# Mutations in a nanobody designed against thioredoxin

Target, thioredoxin: MIDVKDANFDAEVIAKSKTVPVLVDFWAAWCGPCRMLGPVLEKLETDFAGKFILAKVNVDENMAVASKYAIMSIPNVKLFRNGEIIDQFVGALAEEAVKKFLSKHL

Starting binder, a nanobody numbered sequentially along its chain: QVQLVESGGGMVQPGGSLRLSCAASGFTFSDHWMSWVRRAPGKGPEWVSVISGIGKGTSYADSVEGRFTISRDNAKNTLYLQMNSLKPEDTALYYCARNKGFRPYTFDYWGQGTQVTVSS

Predicted complex (target, then binder):
Amino acid sequence: MIDVKDANFDAEVIAKSKTVPVLVDFWAAWCGPCRMLGPVLEKLETDFAGKFILAKVNVDENMAVASKYAIMSIPNVKLFRNGEIIDQFVGALAEEAVKKFLSKHL
Amino acid sequence: QVQLVESGGGMVQPGGSLRLSCAASGFTFSDHWMSWVRRAPGKGPEWVSVISGIGKGTSYADSVEGRFTISRDNAKNTLYLQMNSLKPEDTALYYCARNKGFRPYTFDYWGQGTQVTVSS
């Protein structure tokens, strides 16, 4: 799991997604559903054994990245491959739903 | 039922200071980015500044950076704009605006505005 900032988003997400998919979680500390989803994503990163990297972007701290991707609500999750968003979802999903989402692409 | 009520405007000489306030109600204030937007006579709206929900992120228009400071008090549901080193070009109607999502230049609600006049 990587805590990504405006300054390193291009390196840690865009560039890195050219060698391994990067799952980006847009979140905030005040967001209850975000606090429920975060542990699920961290667990699945471990379970998938390096098939993807989890990157977390706090929208209260990283306004430029949140704006670039037009984040309307959180949690907002986007899967990056080759510098592009290949799939996404909004809201806290249960572990099985997230696993199904990831399995489509990994 | 979203309400935003600005106050603190007035007349001031060039180089002076004012502090604007915006009382927010009808929504969970800390969940939203908030902005100040101004409209000078004969001009369209100009974004001035934005602050993130808990105040950790801020951004400013180039014309005001270094002179204006946006802040918020989430316990009081109040947004502030401290304006220092005021110039005649800062004369405008200043609006408190709620950002739509997490975007600095898009708004879904704003108040009636408070007038700031900078003249010698």

All structures and binding outcomes described here were computed predictions, not measurements.

Trial 1. When the binder carried Ile54Lys, it was predicted to bind less strongly than the starting design. Ile54, in CDR2, had packed against target Asp60. Lysine might have paired with that acid, but the variant could not be placed reliably on the target, so the cause remained uncertain. Isoleucine was retained.

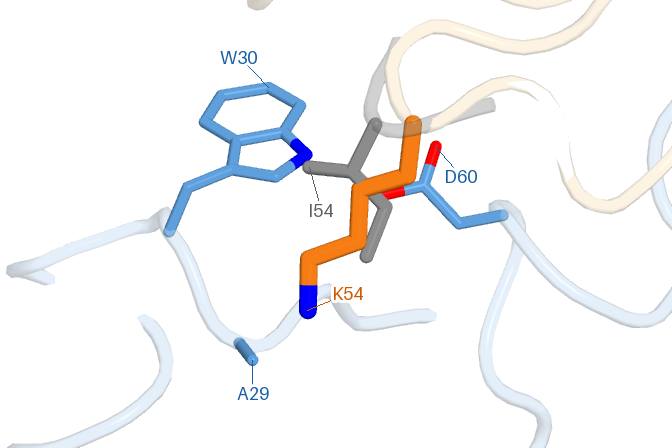
Ile54Lys, with the old side chain in gray, the new one in orange, and target Ala29, Trp30 and Asp60 in blue. In every panel, a dashed line is a polar contact in that particular model; the text goes by what most predictions agree on, which may be fewer bonds.

Trial 2. Ser52Tyr, compared with the best design so far, produced far looser predicted binding. Ser52, in CDR2, had hydrogen-bonded to the backbone of target Asp60 and lain against Asp60 and Met63. The variant had no dependable binding geometry, perhaps because a ring could not fit so close to the target backbone, and it was discarded.

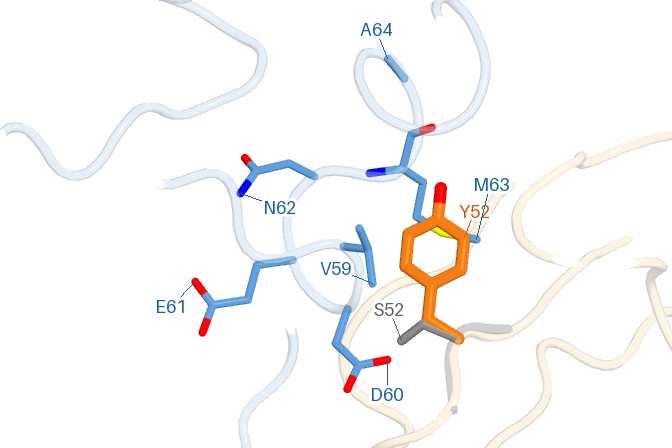
Ser52Tyr laid onto the earlier design's pose, beside target Asp60, Glu61 and Met63.

Trial 3. The modeled complex suggested that Pro104Tyr tightened binding greatly. In CDR3, proline had contacted only target Ser67, whereas tyrosine lay along the helical residues Met63, Ala64 and Ser67 and hydrogen-bonded to the Ala64 backbone. The backbones of binder Tyr104 and Phe102 also gained hydrogen bonds to Ser67. Proline lacks an amide hydrogen, so the gain plausibly involved the main chain as well as broader packing. The mutation was carried forward.

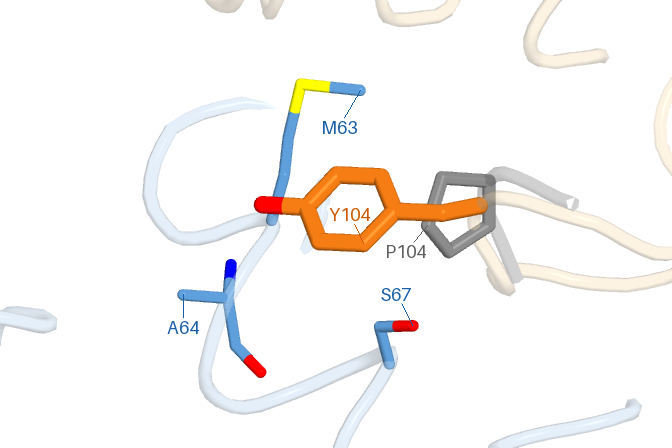
Pro104Tyr with target Met63, Ala64 and Ser67.

Trial 4. With Ser52His, binding was expected to be far poorer, and serine was kept. No reliable complex emerged once histidine replaced the small side chain bonded to the target's Asp60 backbone. As with tyrosine, crowding was a likely cause.

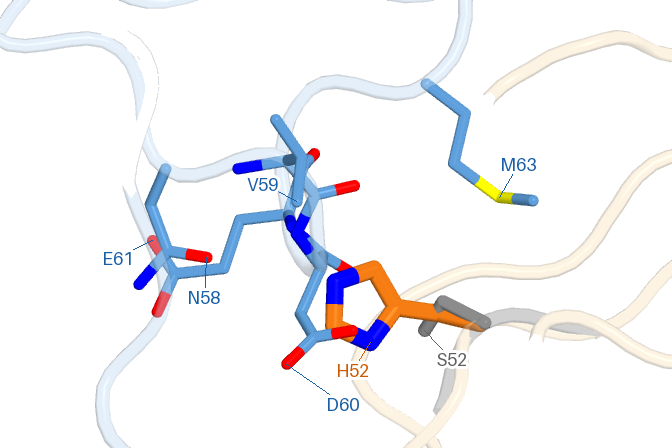
Ser52His superimposed on the earlier design's pose, near target Val59, Asp60 and Met63.

Trial 5. For Tyr104Ile, the prediction was that binding held roughly steady. Isoleucine gave up the packing and hydrogen bond with target Ala64 but preserved contact with Met63 and Ser67, including the backbone hydrogen bond to Ser67. Binder Trp33 also gained contact with target Val59. An aromatic ring thus appeared dispensable, although Tyr104 stayed in the design.

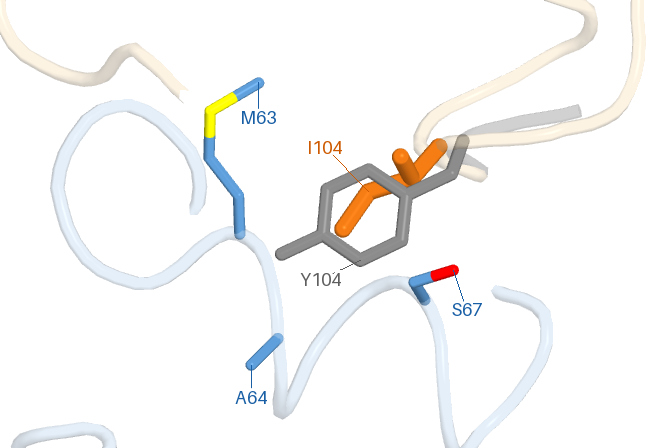
Tyr104Ile with target Met63, Ala64 and Ser67.

Trial 6. When the binder carried Val50Leu, it was predicted to bind much less strongly. Both side chains at this CDR2 position rested against target Met63, so the contacts did not explain the loss. The longer leucine may have fitted poorly in a confined space. Valine was retained.

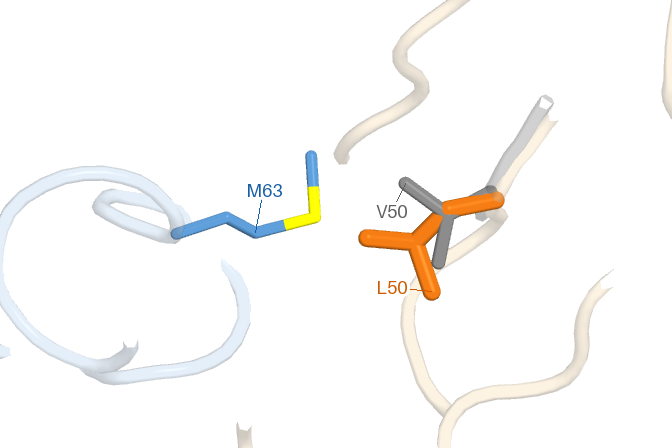
Val50Leu beside target Met63.

Trial 7. Ser30Leu + Arg103Gln, compared with the best design so far, produced tighter predicted binding. In CDR1, binder Ser30 had only grazed target Trp30, whereas leucine packed against it, offering a nonpolar partner to the indole ring. In CDR3, glutamine kept arginine's contact with target Ala70 but lost that with Met72. This trial alone could not apportion the gain, and both mutations were carried forward.

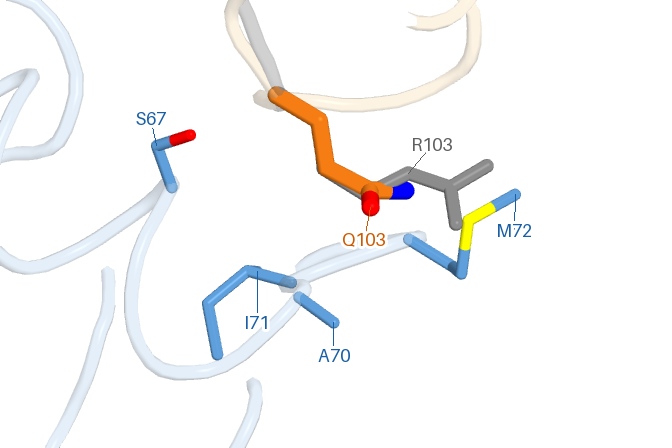
Arg103Gln with target Ser67, Ala70, Ile71 and Met72.

Trial 8. Modeling suggested that Val50Tyr loosened binding greatly. Valine had contacted target Met63, while the tyrosine variant could not be positioned with confidence and was dropped. Together with the leucine result, this implied little room for a larger side chain.

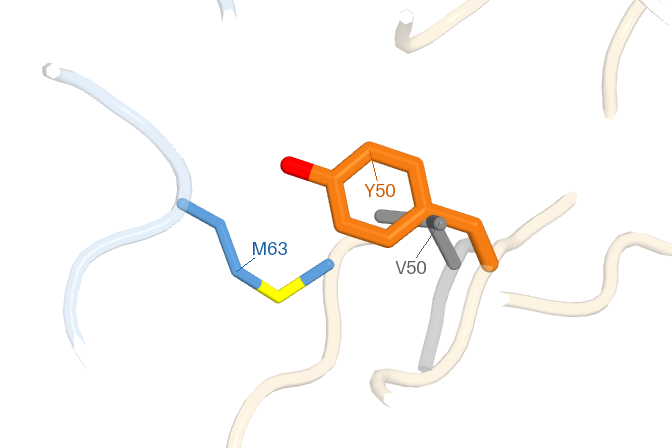
Val50Tyr beside target Met63.

Trial 9. With Lys100Leu + Gln103Ser, both in CDR3, binding was expected to be poorer. Leucine lay against target Met72 as lysine had, while the short serine lost glutamine's contact with target Ala70 and only brushed Ser67. Either the lost packing or the removed charge could have mattered. Neither mutation was kept.

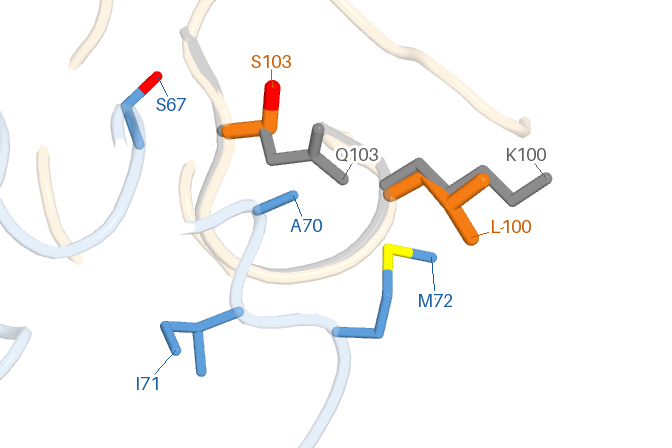
Lys100Leu + Gln103Ser with target Ser67, Ala70 and Met72.

Trial 10. For Gly57Arg, the prediction was that binding deteriorated. In the best design so far, this CDR2 glycine made only marginal contact with target Asp60 and Met63. Arginine packed against target Glu61 and Met63 and hydrogen-bonded to the Glu61 backbone, and the backbone of binder Ile54 gained a hydrogen bond to Asp60. However, binder Lys56 lost its salt bridge to Glu61, which may have outweighed these additions. Glycine was retained.

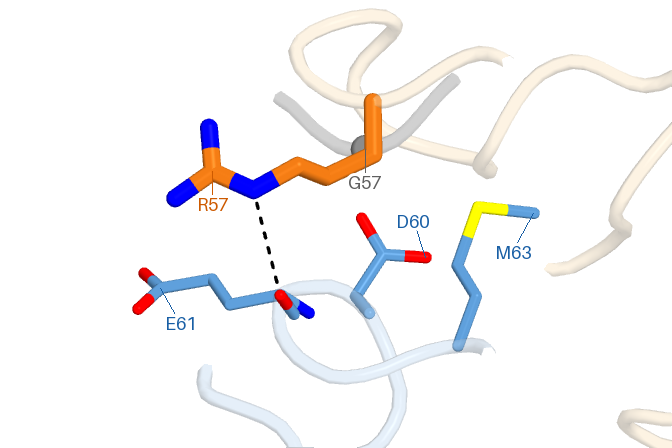
Gly57Arg with target Asp60, Glu61 and Met63.

Trial 11. When the binder carried Leu30Ser + Tyr104Pro, it was predicted to bind far less strongly. Serine scarcely reached target Trp30, and proline kept only the packing against target Ser67, leaving Met63 and Ala64. The backbone hydrogen bonds from binder positions 102 and 104 to Ser67 disappeared, although binder Gln103 gained contact with target Met72. The two reversions were not separated here, and both were rejected.

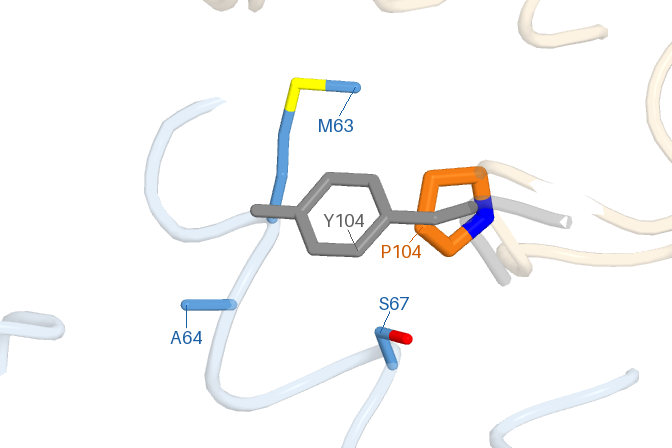
Tyr104Pro with target Met63, Ala64 and Ser67.

Trial 12. Gln103Arg, compared with the best design so far, produced about equivalent predicted binding, and glutamine stayed. Arginine held the contact with target Ala70 and regained Met72 without evident benefit. Because this reversed half of trial 7, it pointed to Ser30Leu as the probable source of that gain.

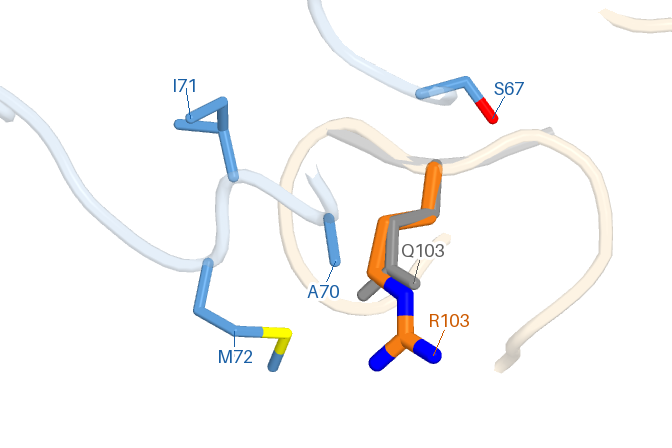
Gln103Arg with target Ser67, Ala70, Ile71 and Met72.

Trial 13. Modeling suggested that Ser52Tyr + Ile54His loosened binding greatly. Both original residues had contacted target Asp60, and the double variant had no trustworthy placement. Ser52Tyr had been very damaging alone and may have sufficed, leaving the effect of histidine unknown. The pair was discarded.

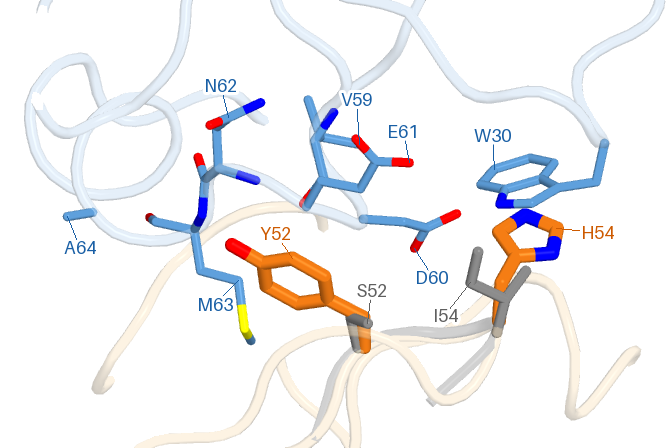
Ser52Tyr + Ile54His laid onto the earlier design's pose, near target Trp30, Asp60 and Met63.

Trial 14. With Phe102Leu, binding was expected to be far poorer. This CDR3 phenylalanine had nestled among target loop residues Trp30, Val59, Ile71, Met72, Ser73 and Ile74, with main-chain hydrogen bonds to Ser67 and Ile71. The variant gave no well-defined complex, suggesting that a smaller, nonaromatic side chain could not fill this largely nonpolar site. Phenylalanine was kept.

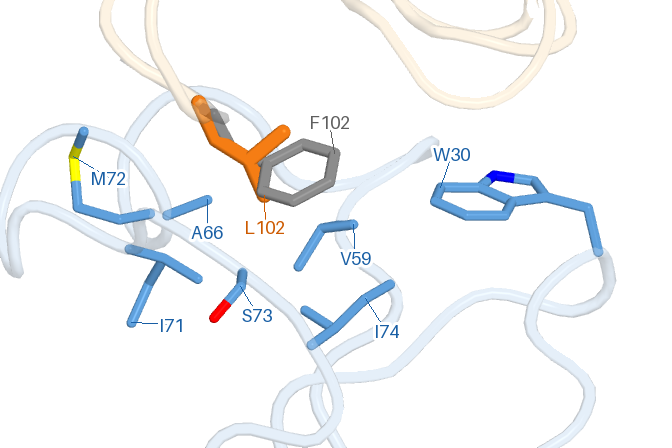
Phe102Leu among target Trp30, Val59, Ile71, Met72 and Ile74.

Trial 15. For Gly101Ser + Phe102Val, the prediction was that binding deteriorated sharply. Binder Gly101 had only skimmed target Ile71 and Met72, and the variant's contacts could not be assigned reliably. Loss of the neighboring ring was a plausible cause, given trial 14, but an effect of serine on the loop could not be excluded. Neither mutation was adopted.

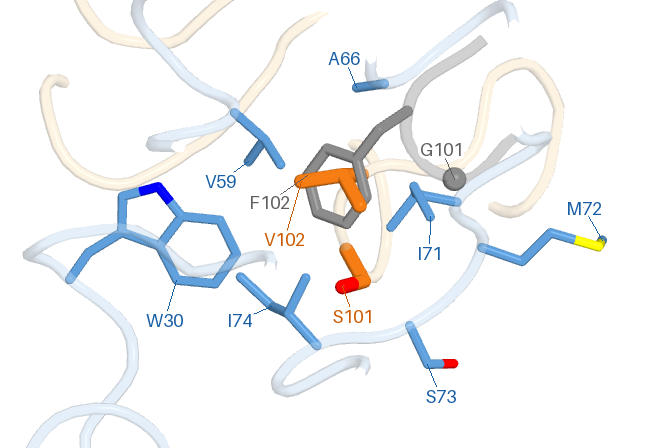
Gly101Ser + Phe102Val among target Trp30, Val59, Ile71, Met72 and Ile74.

Trial 16. When the binder carried Ser52Arg, it was predicted to bind much less strongly, and serine again remained. Although target Asp60 and Glu61 offered complementary charge, no convincing bound arrangement was found. Arginine, like tyrosine and histidine, was probably too large for the space where serine met the Asp60 backbone.

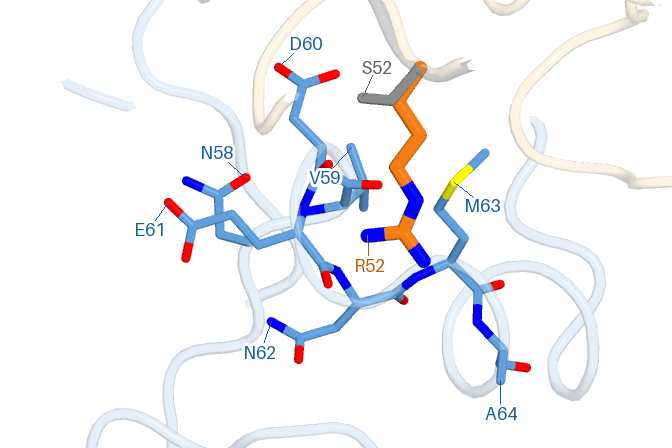
Ser52Arg superimposed on the earlier design's pose, near target Asp60, Glu61 and Met63.

Trial 17. Tyr104Pro, compared with the best design so far, produced far looser predicted binding and was rejected. Proline still touched target Ser67 but no longer engaged Met63 or Ala64, and binder positions 102 and 104 lost their backbone hydrogen bonds to Ser67. This reversion was therefore sufficient for a large loss without the Leu30Ser of trial 11.

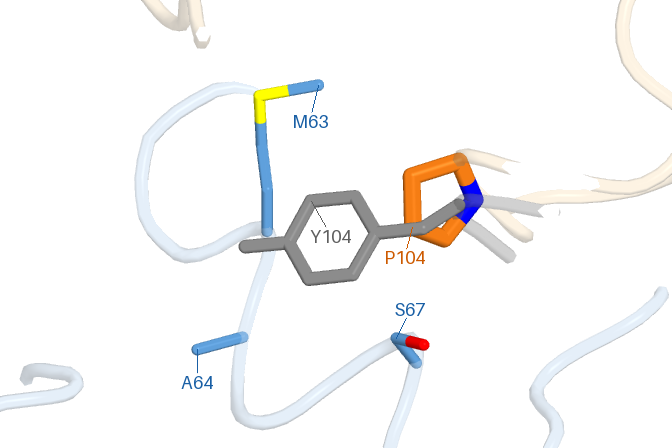
Tyr104Pro beside target Met63, Ala64 and Ser67.

Trial 18. The modeled complex suggested that Asp31His tightened binding. Both residues at this CDR1 position lay against target Trp30, so the contacts alone did not account for the gain. An imidazole ring may have suited the indole surface better than a charged carboxylate did. The mutation was kept.

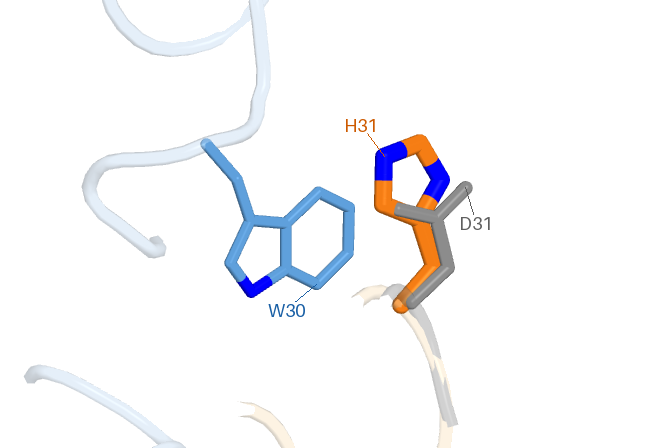
Asp31His beside target Trp30.

The best design overall carried Ser30Leu + Asp31His + Arg103Gln + Pro104Tyr. It was predicted to bind far better than the start, and its interface was modeled with confidence.

Final binder: QVQLVESGGGMVQPGGSLRLSCAASGFTFLHHWMSWVRRAPGKGPEWVSVISGIGKGTSYADSVEGRFTISRDNAKNTLYLQMNSLKPEDTALYYCARNKGFQYYTFDYWGQGTQVTVSS

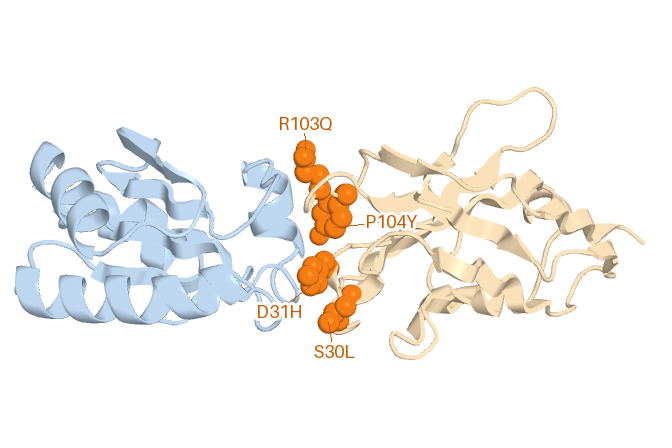
The final complex, with thioredoxin in pale blue, the binder in pale orange and the side chains that differ from the start as orange spheres.

Against this target, the predictions favored a CDR3 with phenylalanine at 102, seated among target Trp30, Val59 and Ile71 to Ile74. At binder position 104 they favored a substantial side chain, tyrosine or isoleucine, that reached target Met63 while its backbone bonded to Ser67. Binder position 103 accepted glutamine or arginine, both long enough to touch target Ala70. In CDR1, leucine at 30 and histidine at 31 were the preferred partners for target Trp30.

In CDR2, the predictions favored compact residues, with Val50 against target Met63 and Ser52 bonded to the target's Asp60 backbone. They also favored keeping binder Ile54 and Gly57, along with the salt bridge from Lys56 to target Glu61. The changes to avoid were larger side chains at binder positions 50 and 52, smaller aliphatic ones at 102 and proline at 104. Lysine at 54 and arginine at 57 were also disfavored, despite the acidic target residues nearby.